The target is a Carrier domain-containing protein from Actinomycetes.

Target sequence: MLHSTGMTDQLMASPRSERRTVLEEIVVAEFKTALLMPDDEELPLEDSFFELGMTSLLLTMVKQRLEERLGRGISSTALFNQPTVERLTDHLASDVLADVFEAN

Starting nanobody (VHH), numbered sequentially along the chain: QVQLVETGGGLVQPGGSLRLSCTASGFNFSLYGMHWVRQAPGKGLEWLSGIRFIDDRAFYADSVKGRFTISRDNAKNTLYLQMNSLQPDDTAVYFCAKALRGYRRREFDYWGQGTQVTVSS

The predicted pose of the binder on its target:
Amino acid sequence: MLHSTGMTDQLMASPRSERRTVLEEIVVAEFKTALLMPDDEELPLEDSFFELGMTSLLLTMVKQRLEERLGRGISSTALFNQPTVERLTDHLASDVLADVFEAN
Amino acid sequence: QVQLVETGGGLVQPGGSLRLSCTASGFNFSLYGMHWVRQAPGKGLEWLSGIRFIDDRAFYADSVKGRFTISRDNAKNTLYLQMNSLQPDDTAVYFCAKALRGYRRREFDYWGQGTQVTVSS
């Protein structure tokens, strides 16, 4: 059963070509919040976020906030196996939100 | 066609207040960060404030922190700047700016025409 939230509705309203980038912005915002990063600082998307200071506890909190925004369950194992924002975003797009990325 | 239209500027005395509005059209307003920038006479652009689309978290330049408040109303496609305790140094043309798509810092692709704010006795 697929859940829809305001954020997933916004993704589906975006052109298909922009959806990955919008999702990436959502993921980046949550990681910046957890890492206490200034808004104007660039987050390295291809570095392990554990090397950027993420702990298992902080990552669990990011997972929960992402689940709330997207209305979808996210595997804890997937987060640890996808230890960069780039890989996590790809996983979310191809697995968790596959229906959103196939719509239209 | 993206359009941003600023209103609410004018002449005020030092210590006064103004509320600027920016009405947006031609894009999905709720999915973009929005910002206020100003240009004082003979000076460059100065970033003042931004609001991110994810959770409406607001950010401020030190020069306006505590005096200015950015907000947005996605139902009306409108960005606001409440300006309190205005001083002569706040005299400028004020622009609203649309953030680019992406995670990059303060880069903008569209700007409004600007609205003049003049603070003098």

All structures and effects described here are computed predictions, and none has been confirmed by experiment.

The substitution Y103V, in the nanobody's CDR3, is expected to enhance affinity. The tyrosine rests against target V28, whereas the smaller, branched valine reaches E24 and E25 as well as V28 on the same helix. Binder R52 also gains a contact with target A29. A compact side chain probably lets the loop sit closer to the helix. This mutant becomes the reference, the design on which further substitutions are made and against which they are judged.

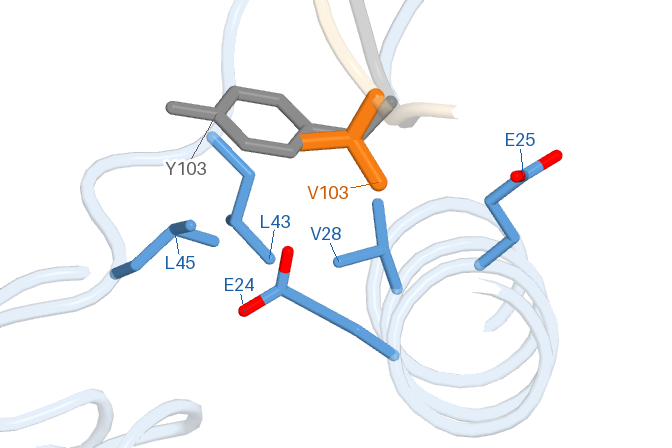
Y103V beside target E24, E25 and V28, with the old side chain in gray, the new one in orange and target residues in blue. Only one of the repeated predictions is pictured each time, with dashes for its possible hydrogen bonds; only those that persist from model to model count as bonds in the text.

Together, F59Y in CDR2 and R105P in CDR3 are expected to enhance affinity. Both face an acidic loop of the target. Y59 keeps the phenylalanine's contact with target D39 and adds D40. Where R105 only grazes target E42, proline lies against D40, E41 and E42, and binder R52 gains a salt bridge to D39. Close fit may matter more at position 105 than a poorly engaged positive charge, although the effects of the two substitutions cannot be separated. Both enter the reference.

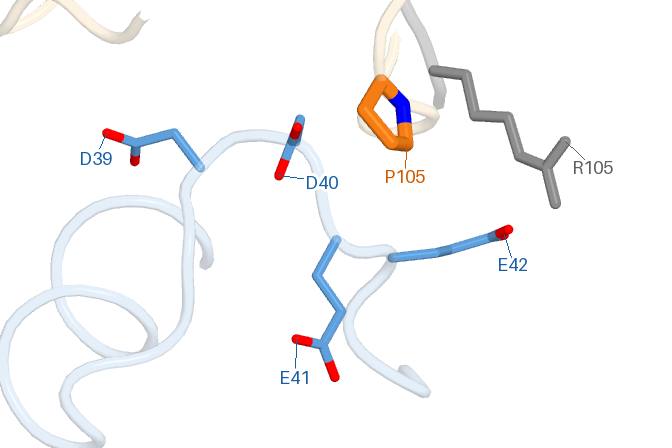
R105P beside target D39, D40, E41 and E42.

With R57K in CDR2, predicted affinity is essentially unchanged. Lysine preserves the arginine's salt bridge to target D39 and also packs against that residue, so either cation appears to serve. The reference keeps R57.

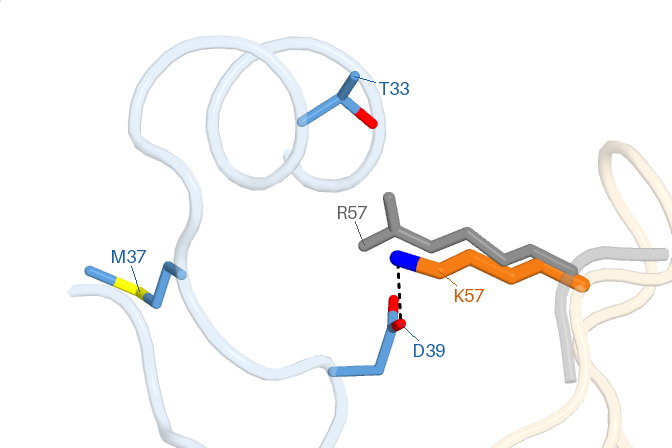
R57K near target T33, M37 and D39.

A mutant combining the reversion Y59F with G102F in CDR3 is expected to reduce affinity sharply and is set aside. In the reference, Y59 touches target D39 and D40, and the backbone of G102 hydrogen-bonds to target E25. The mutant cannot be placed reliably on the target, so its contacts are unknown. Since earlier designs accommodate F59, suspicion falls on position 102, where a backbone so close to the helix may leave no room for a ring.

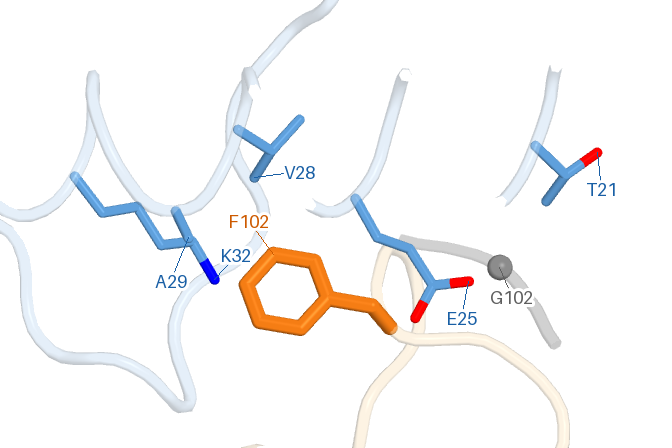
G102F laid onto the reference pose, near target T21, E25, V28 and A29.

Pairing G102F with P105L, both in CDR3, is expected to reduce affinity greatly. No dependable binding arrangement emerges. The substitutions alter both the glycine that bonds to target E25 and the proline that lies along target D40 to E42. The recurrence of G102F strengthens the case against bulk there, though leucine may contribute. The reference stands.

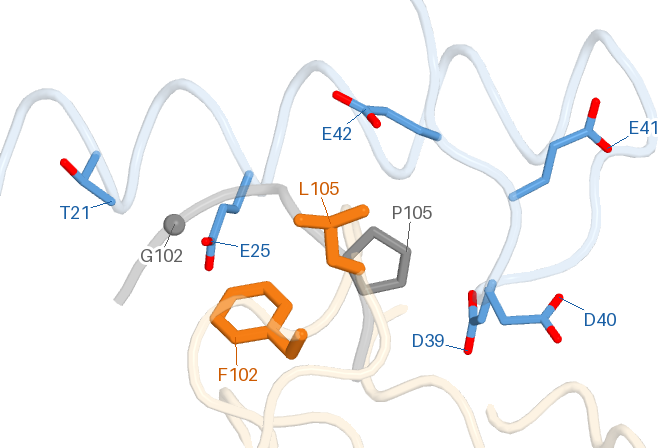
P105L and G102F with target T21, E25 and D39 to E42.

Y32R in CDR1 and Y59R in CDR2 are jointly expected to reduce affinity by a wide margin, and neither is kept. The reference uses Y32 to hydrogen-bond to target E18 and Y59 to cover target D39 and D40. Arginines might seem natural partners for these carboxylates, yet the model finds no convincing complex. Complementary charge apparently cannot replace what one or both rings supply.

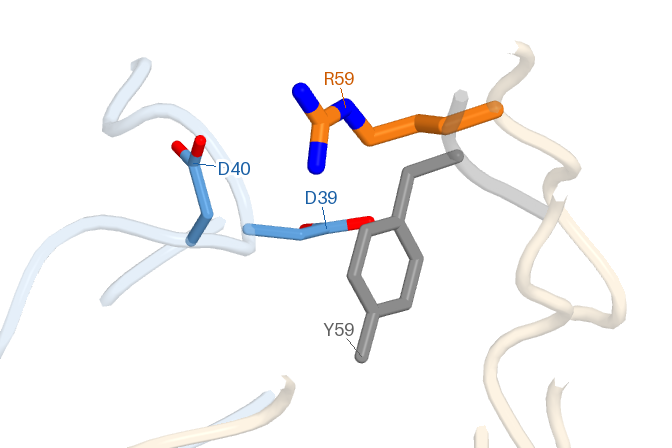
Y59R beside target D39 and D40.

The mutant carrying L31I in CDR1 and R101S in CDR3 is expected to reduce affinity severely and is dropped. Its position on the target is uncertain. In the reference, L31 leans on target Q10, while R101 lies across target T21, V22 and E25 and forms a salt bridge with E25. Serine has neither that reach nor that charge, making it the likelier cause, but the change in branching at position 31 is not tested alone.

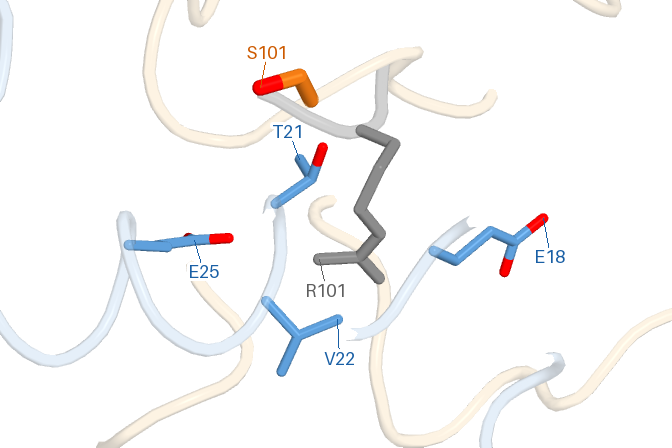
R101S facing target E18, T21, V22 and E25.

Introducing R52L in CDR2 with P105Y is expected to reduce affinity substantially. R52 packs against target A29, hydrogen-bonds to its backbone and to T33, and pairs with D39. Leucine, whose side chain can make no such polar bonds, holds no stable contact. Y105 touches target D39 and D40 but gives up E41 and E42, and binder Y59 and R106 both lose their packing against D40. Lost polar anchoring and crowding at the acidic loop could each contribute. The reference is unchanged.

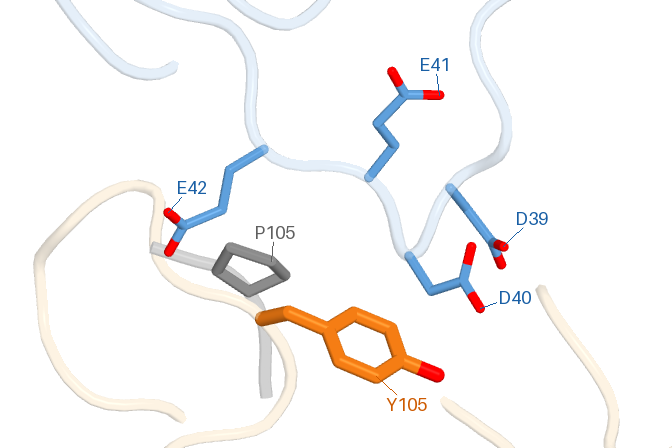
P105Y beside target D39 to E42.

I54H in CDR2, made together with P105H, is expected to reduce affinity markedly. I54 occupies a largely nonpolar patch formed by target M7, I26, A29 and R69. Histidine keeps I26 and hydrogen-bonds to E30 and, through the backbone, to R69, but loses the other packing. H105 retains only target D40. Nearby, binder R52 loses its salt bridge to target D39 and approaches the like-charged R65, while binder D55 trades target R69 for R65 and comes close to the like-charged E30. The new polar bonds seem a poor exchange for lost packing and added repulsion, and neither substitution is retained.

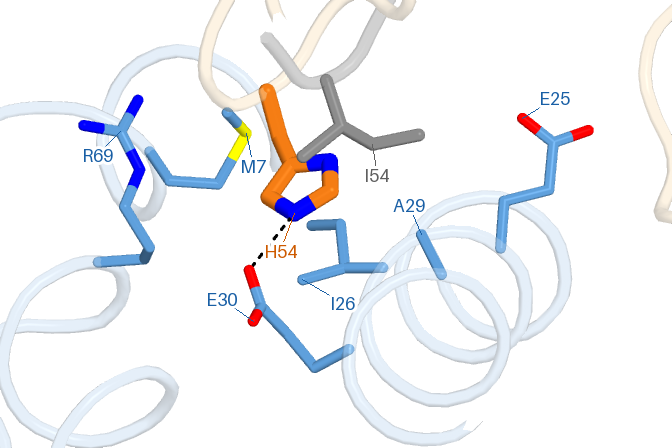
I54H among target M7, I26, A29, E30 and R69.

On its own, P105A is expected to leave affinity about the same. Alanine touches only D40 of the target loop. Binder R52 loses its salt bridge to target D39 and Y59 its contact with D40, but binder R106 gains salt bridges to both aspartates, which may compensate. Proline's broader contact thus appears dispensable, although P105 stays in the reference.

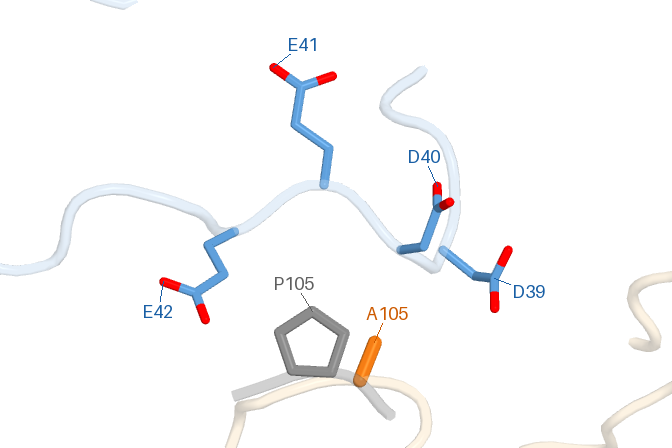
P105A beside target D39 to E42.

The combination of Y32V in CDR1 and F53Y in CDR2 is expected to enhance affinity. V32 gives up the hydrogen bond to target E18 and has no lasting contact of its own. F53 packs against target V22 and E25, whereas Y53 concentrates on E25 and adds a hydrogen bond, a natural role for a hydroxyl near a carboxylate. Binder R106 takes over from R52 as a salt-bridge partner of target D39, while binder D55 loses its bridge to target R69 and Y59 its contact with D40. The bond to E25 is a plausible source of the gain, but such mixed changes do not settle the matter. Both substitutions join the reference.

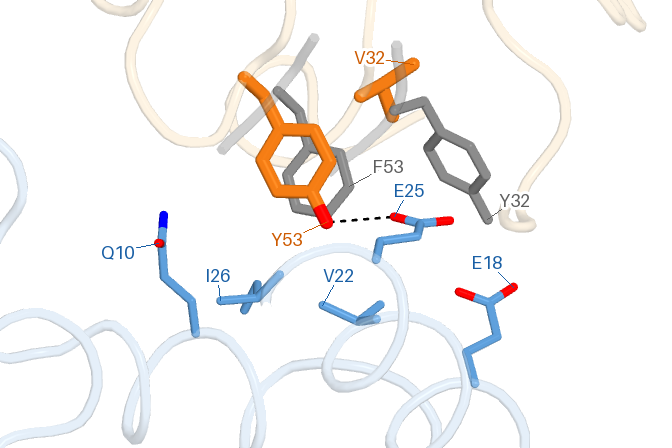
F53Y and Y32V with target Q10, E18, V22, E25 and I26.

L31Y in CDR1 with D55S in CDR2 is expected to reduce affinity steeply and is not carried forward. In the reference, L31 contacts target Q10, and D55 only brushes target R65 and R69. The mutant yields no trustworthy complex. Tyrosine may be too large beside Q10, or the aspartate's charge may matter even at a distance.

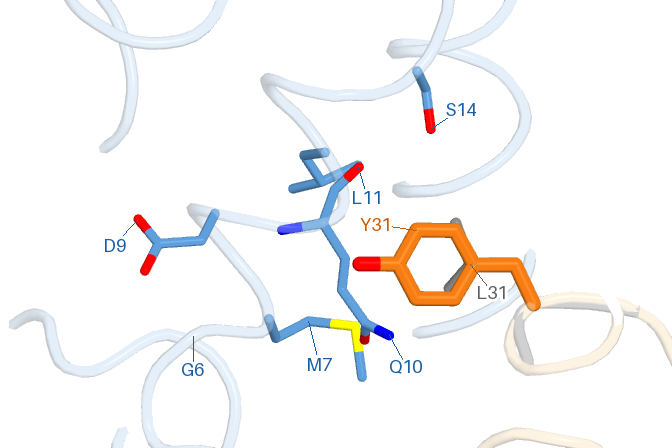
L31Y laid onto the reference pose, near target M7, Q10, L11 and S14.

The single CDR3 substitution R106A is expected to reduce affinity drastically. R106 forms a salt bridge with target D39 and lies against D40, and with alanine in its place the nanobody has no well-defined position on the target. Here the loss belongs to one residue, suggesting that its long cationic side chain anchors CDR3 to the acidic loop. R106 stays.

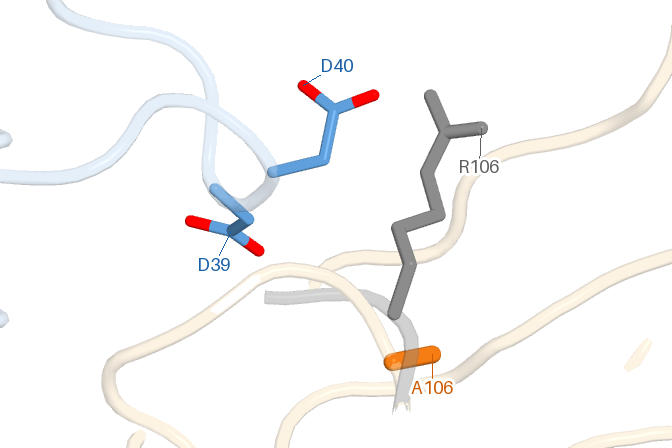
R106A opposite target D39 and D40.

Making S30I in CDR1 alongside Y53N is expected to reduce affinity greatly, so the reference holds. The mutant's contacts cannot be assigned with confidence. Isoleucine lacks the hydroxyl of S30, which hydrogen-bonds to target Q10. Asparagine is polar but probably too short to reproduce both the packing and the hydrogen bond of Y53 at target E25.

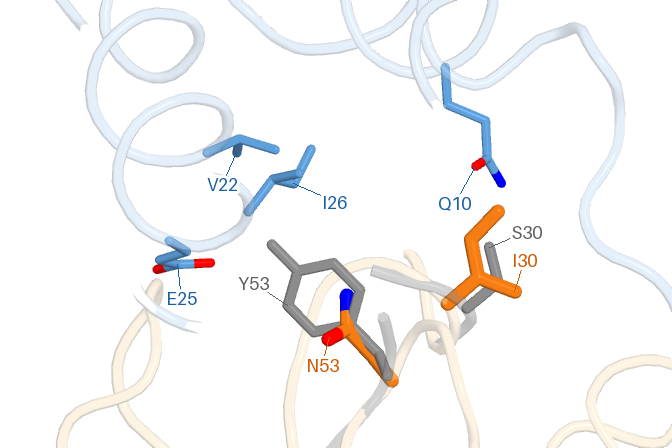
Y53N and S30I laid onto the reference pose, with target Q10, V22, E25 and I26.

The S30W and Y59K mutant is expected to reduce affinity sharply and is discarded. It puts a large indole in place of the serine bonded to target Q10, and a flexible cation in place of the ring resting on target D39. Without a reliable model of the complex, the contacts cannot apportion the loss.

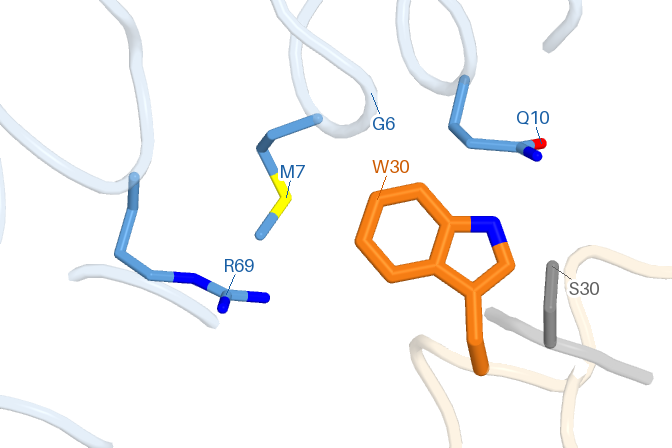
S30W near target G6, M7, Q10 and R69.

Y59K alone is expected to reduce affinity by a large amount. Lysine still lies against target D39 but forms no salt bridge with it, and a bridge to D39 passes from binder R106 to R52. These modest shifts do not fully explain so large an effect. A flat ring may support the neighboring arginines better than another positive charge does. This substitution could also account for the preceding result without any harm from S30W. The reference keeps Y59.

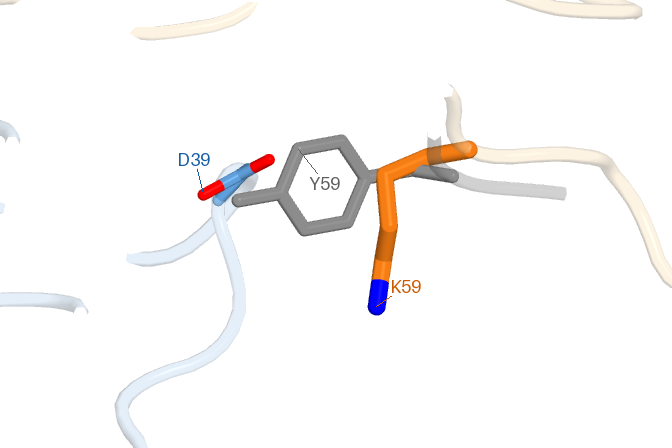
Y59K beside target D39.

Little change in affinity is expected from S30A. Alanine loses the hydrogen bond to target Q10 and makes only glancing contact with it, which suggests that the bond contributes little. The reference retains S30.

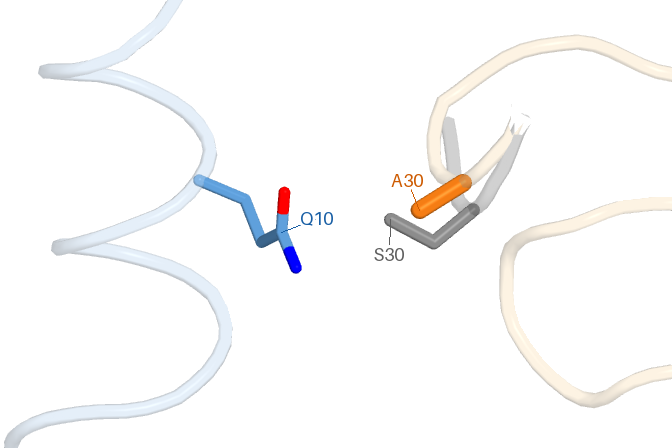
S30A beside target Q10.

G102F and P105L, now made on the reference that carries V32 and Y53, are expected to reduce affinity severely. In that reference, the G102 backbone still bonds to target E25 and P105 contacts target D40 and E42. The mutant again has no credible placement, so the changes in CDR1 and CDR2 do not rescue this pair, and it is not adopted.

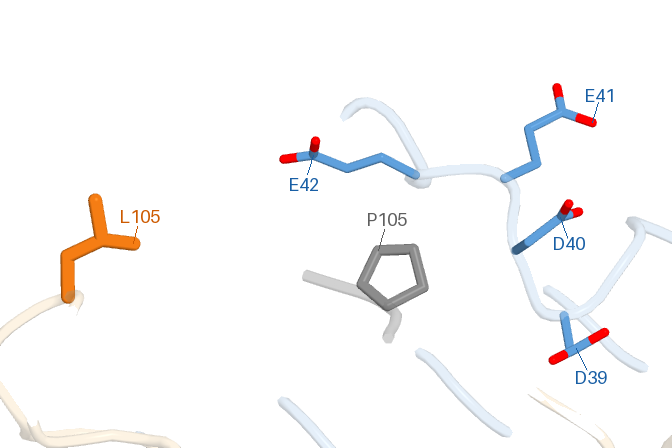
P105L laid onto the reference pose, beside target D39 to E42.

The best design overall carries Y32V, F53Y, F59Y, Y103V and R105P. Its interface is predicted with confidence, and together these substitutions are expected to enhance affinity greatly over the starting nanobody.

Final sequence: QVQLVETGGGLVQPGGSLRLSCTASGFNFSLVGMHWVRQAPGKGLEWLSGIRYIDDRAYYADSVKGRFTISRDNAKNTLYLQMNSLQPDDTAVYFCAKALRGVRPREFDYWGQGTQVTVSS

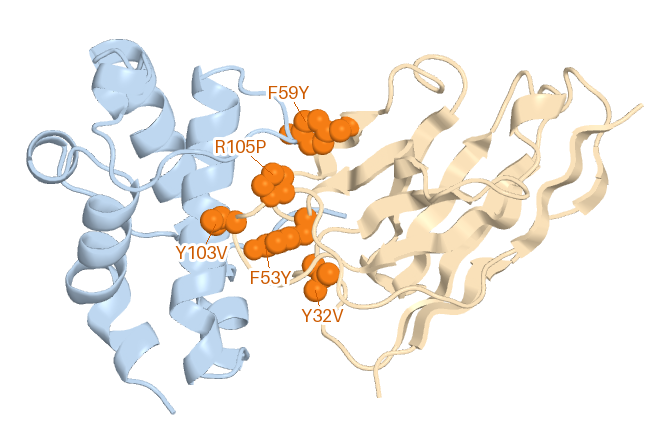
The whole final complex, with the target in pale blue, the binder in pale orange and the side chains that differ from the start as orange spheres.

The predictions favor a binder that grips both the target helix around E25 and the acidic loop from D39 to E42. At the helix, they favor a long cation at binder position 101, glycine at 102, a compact nonpolar residue at 103 and a hydrogen-bonding aromatic at 53, all converging on target E25. Alongside, binder I54 covers target I26 and A29, R52 bonds to target T33, and L31 rests on target Q10. Of these positions, only 103 is tested singly, so the other preferences are less certain. At the acidic loop, the clearest preferences are for binder R106 and an aromatic ring at 59, with proline or alanine at 105 and arginine or lysine at 57. Position 30 accepts serine or alanine. The predictions disfavor trimming R106 and, on the evidence of paired substitutions, adding bulk at 102, shortening R52 or R101, or placing a polar ring at 54. They also disfavor replacing Y59 with a cation, however acidic the facing surface.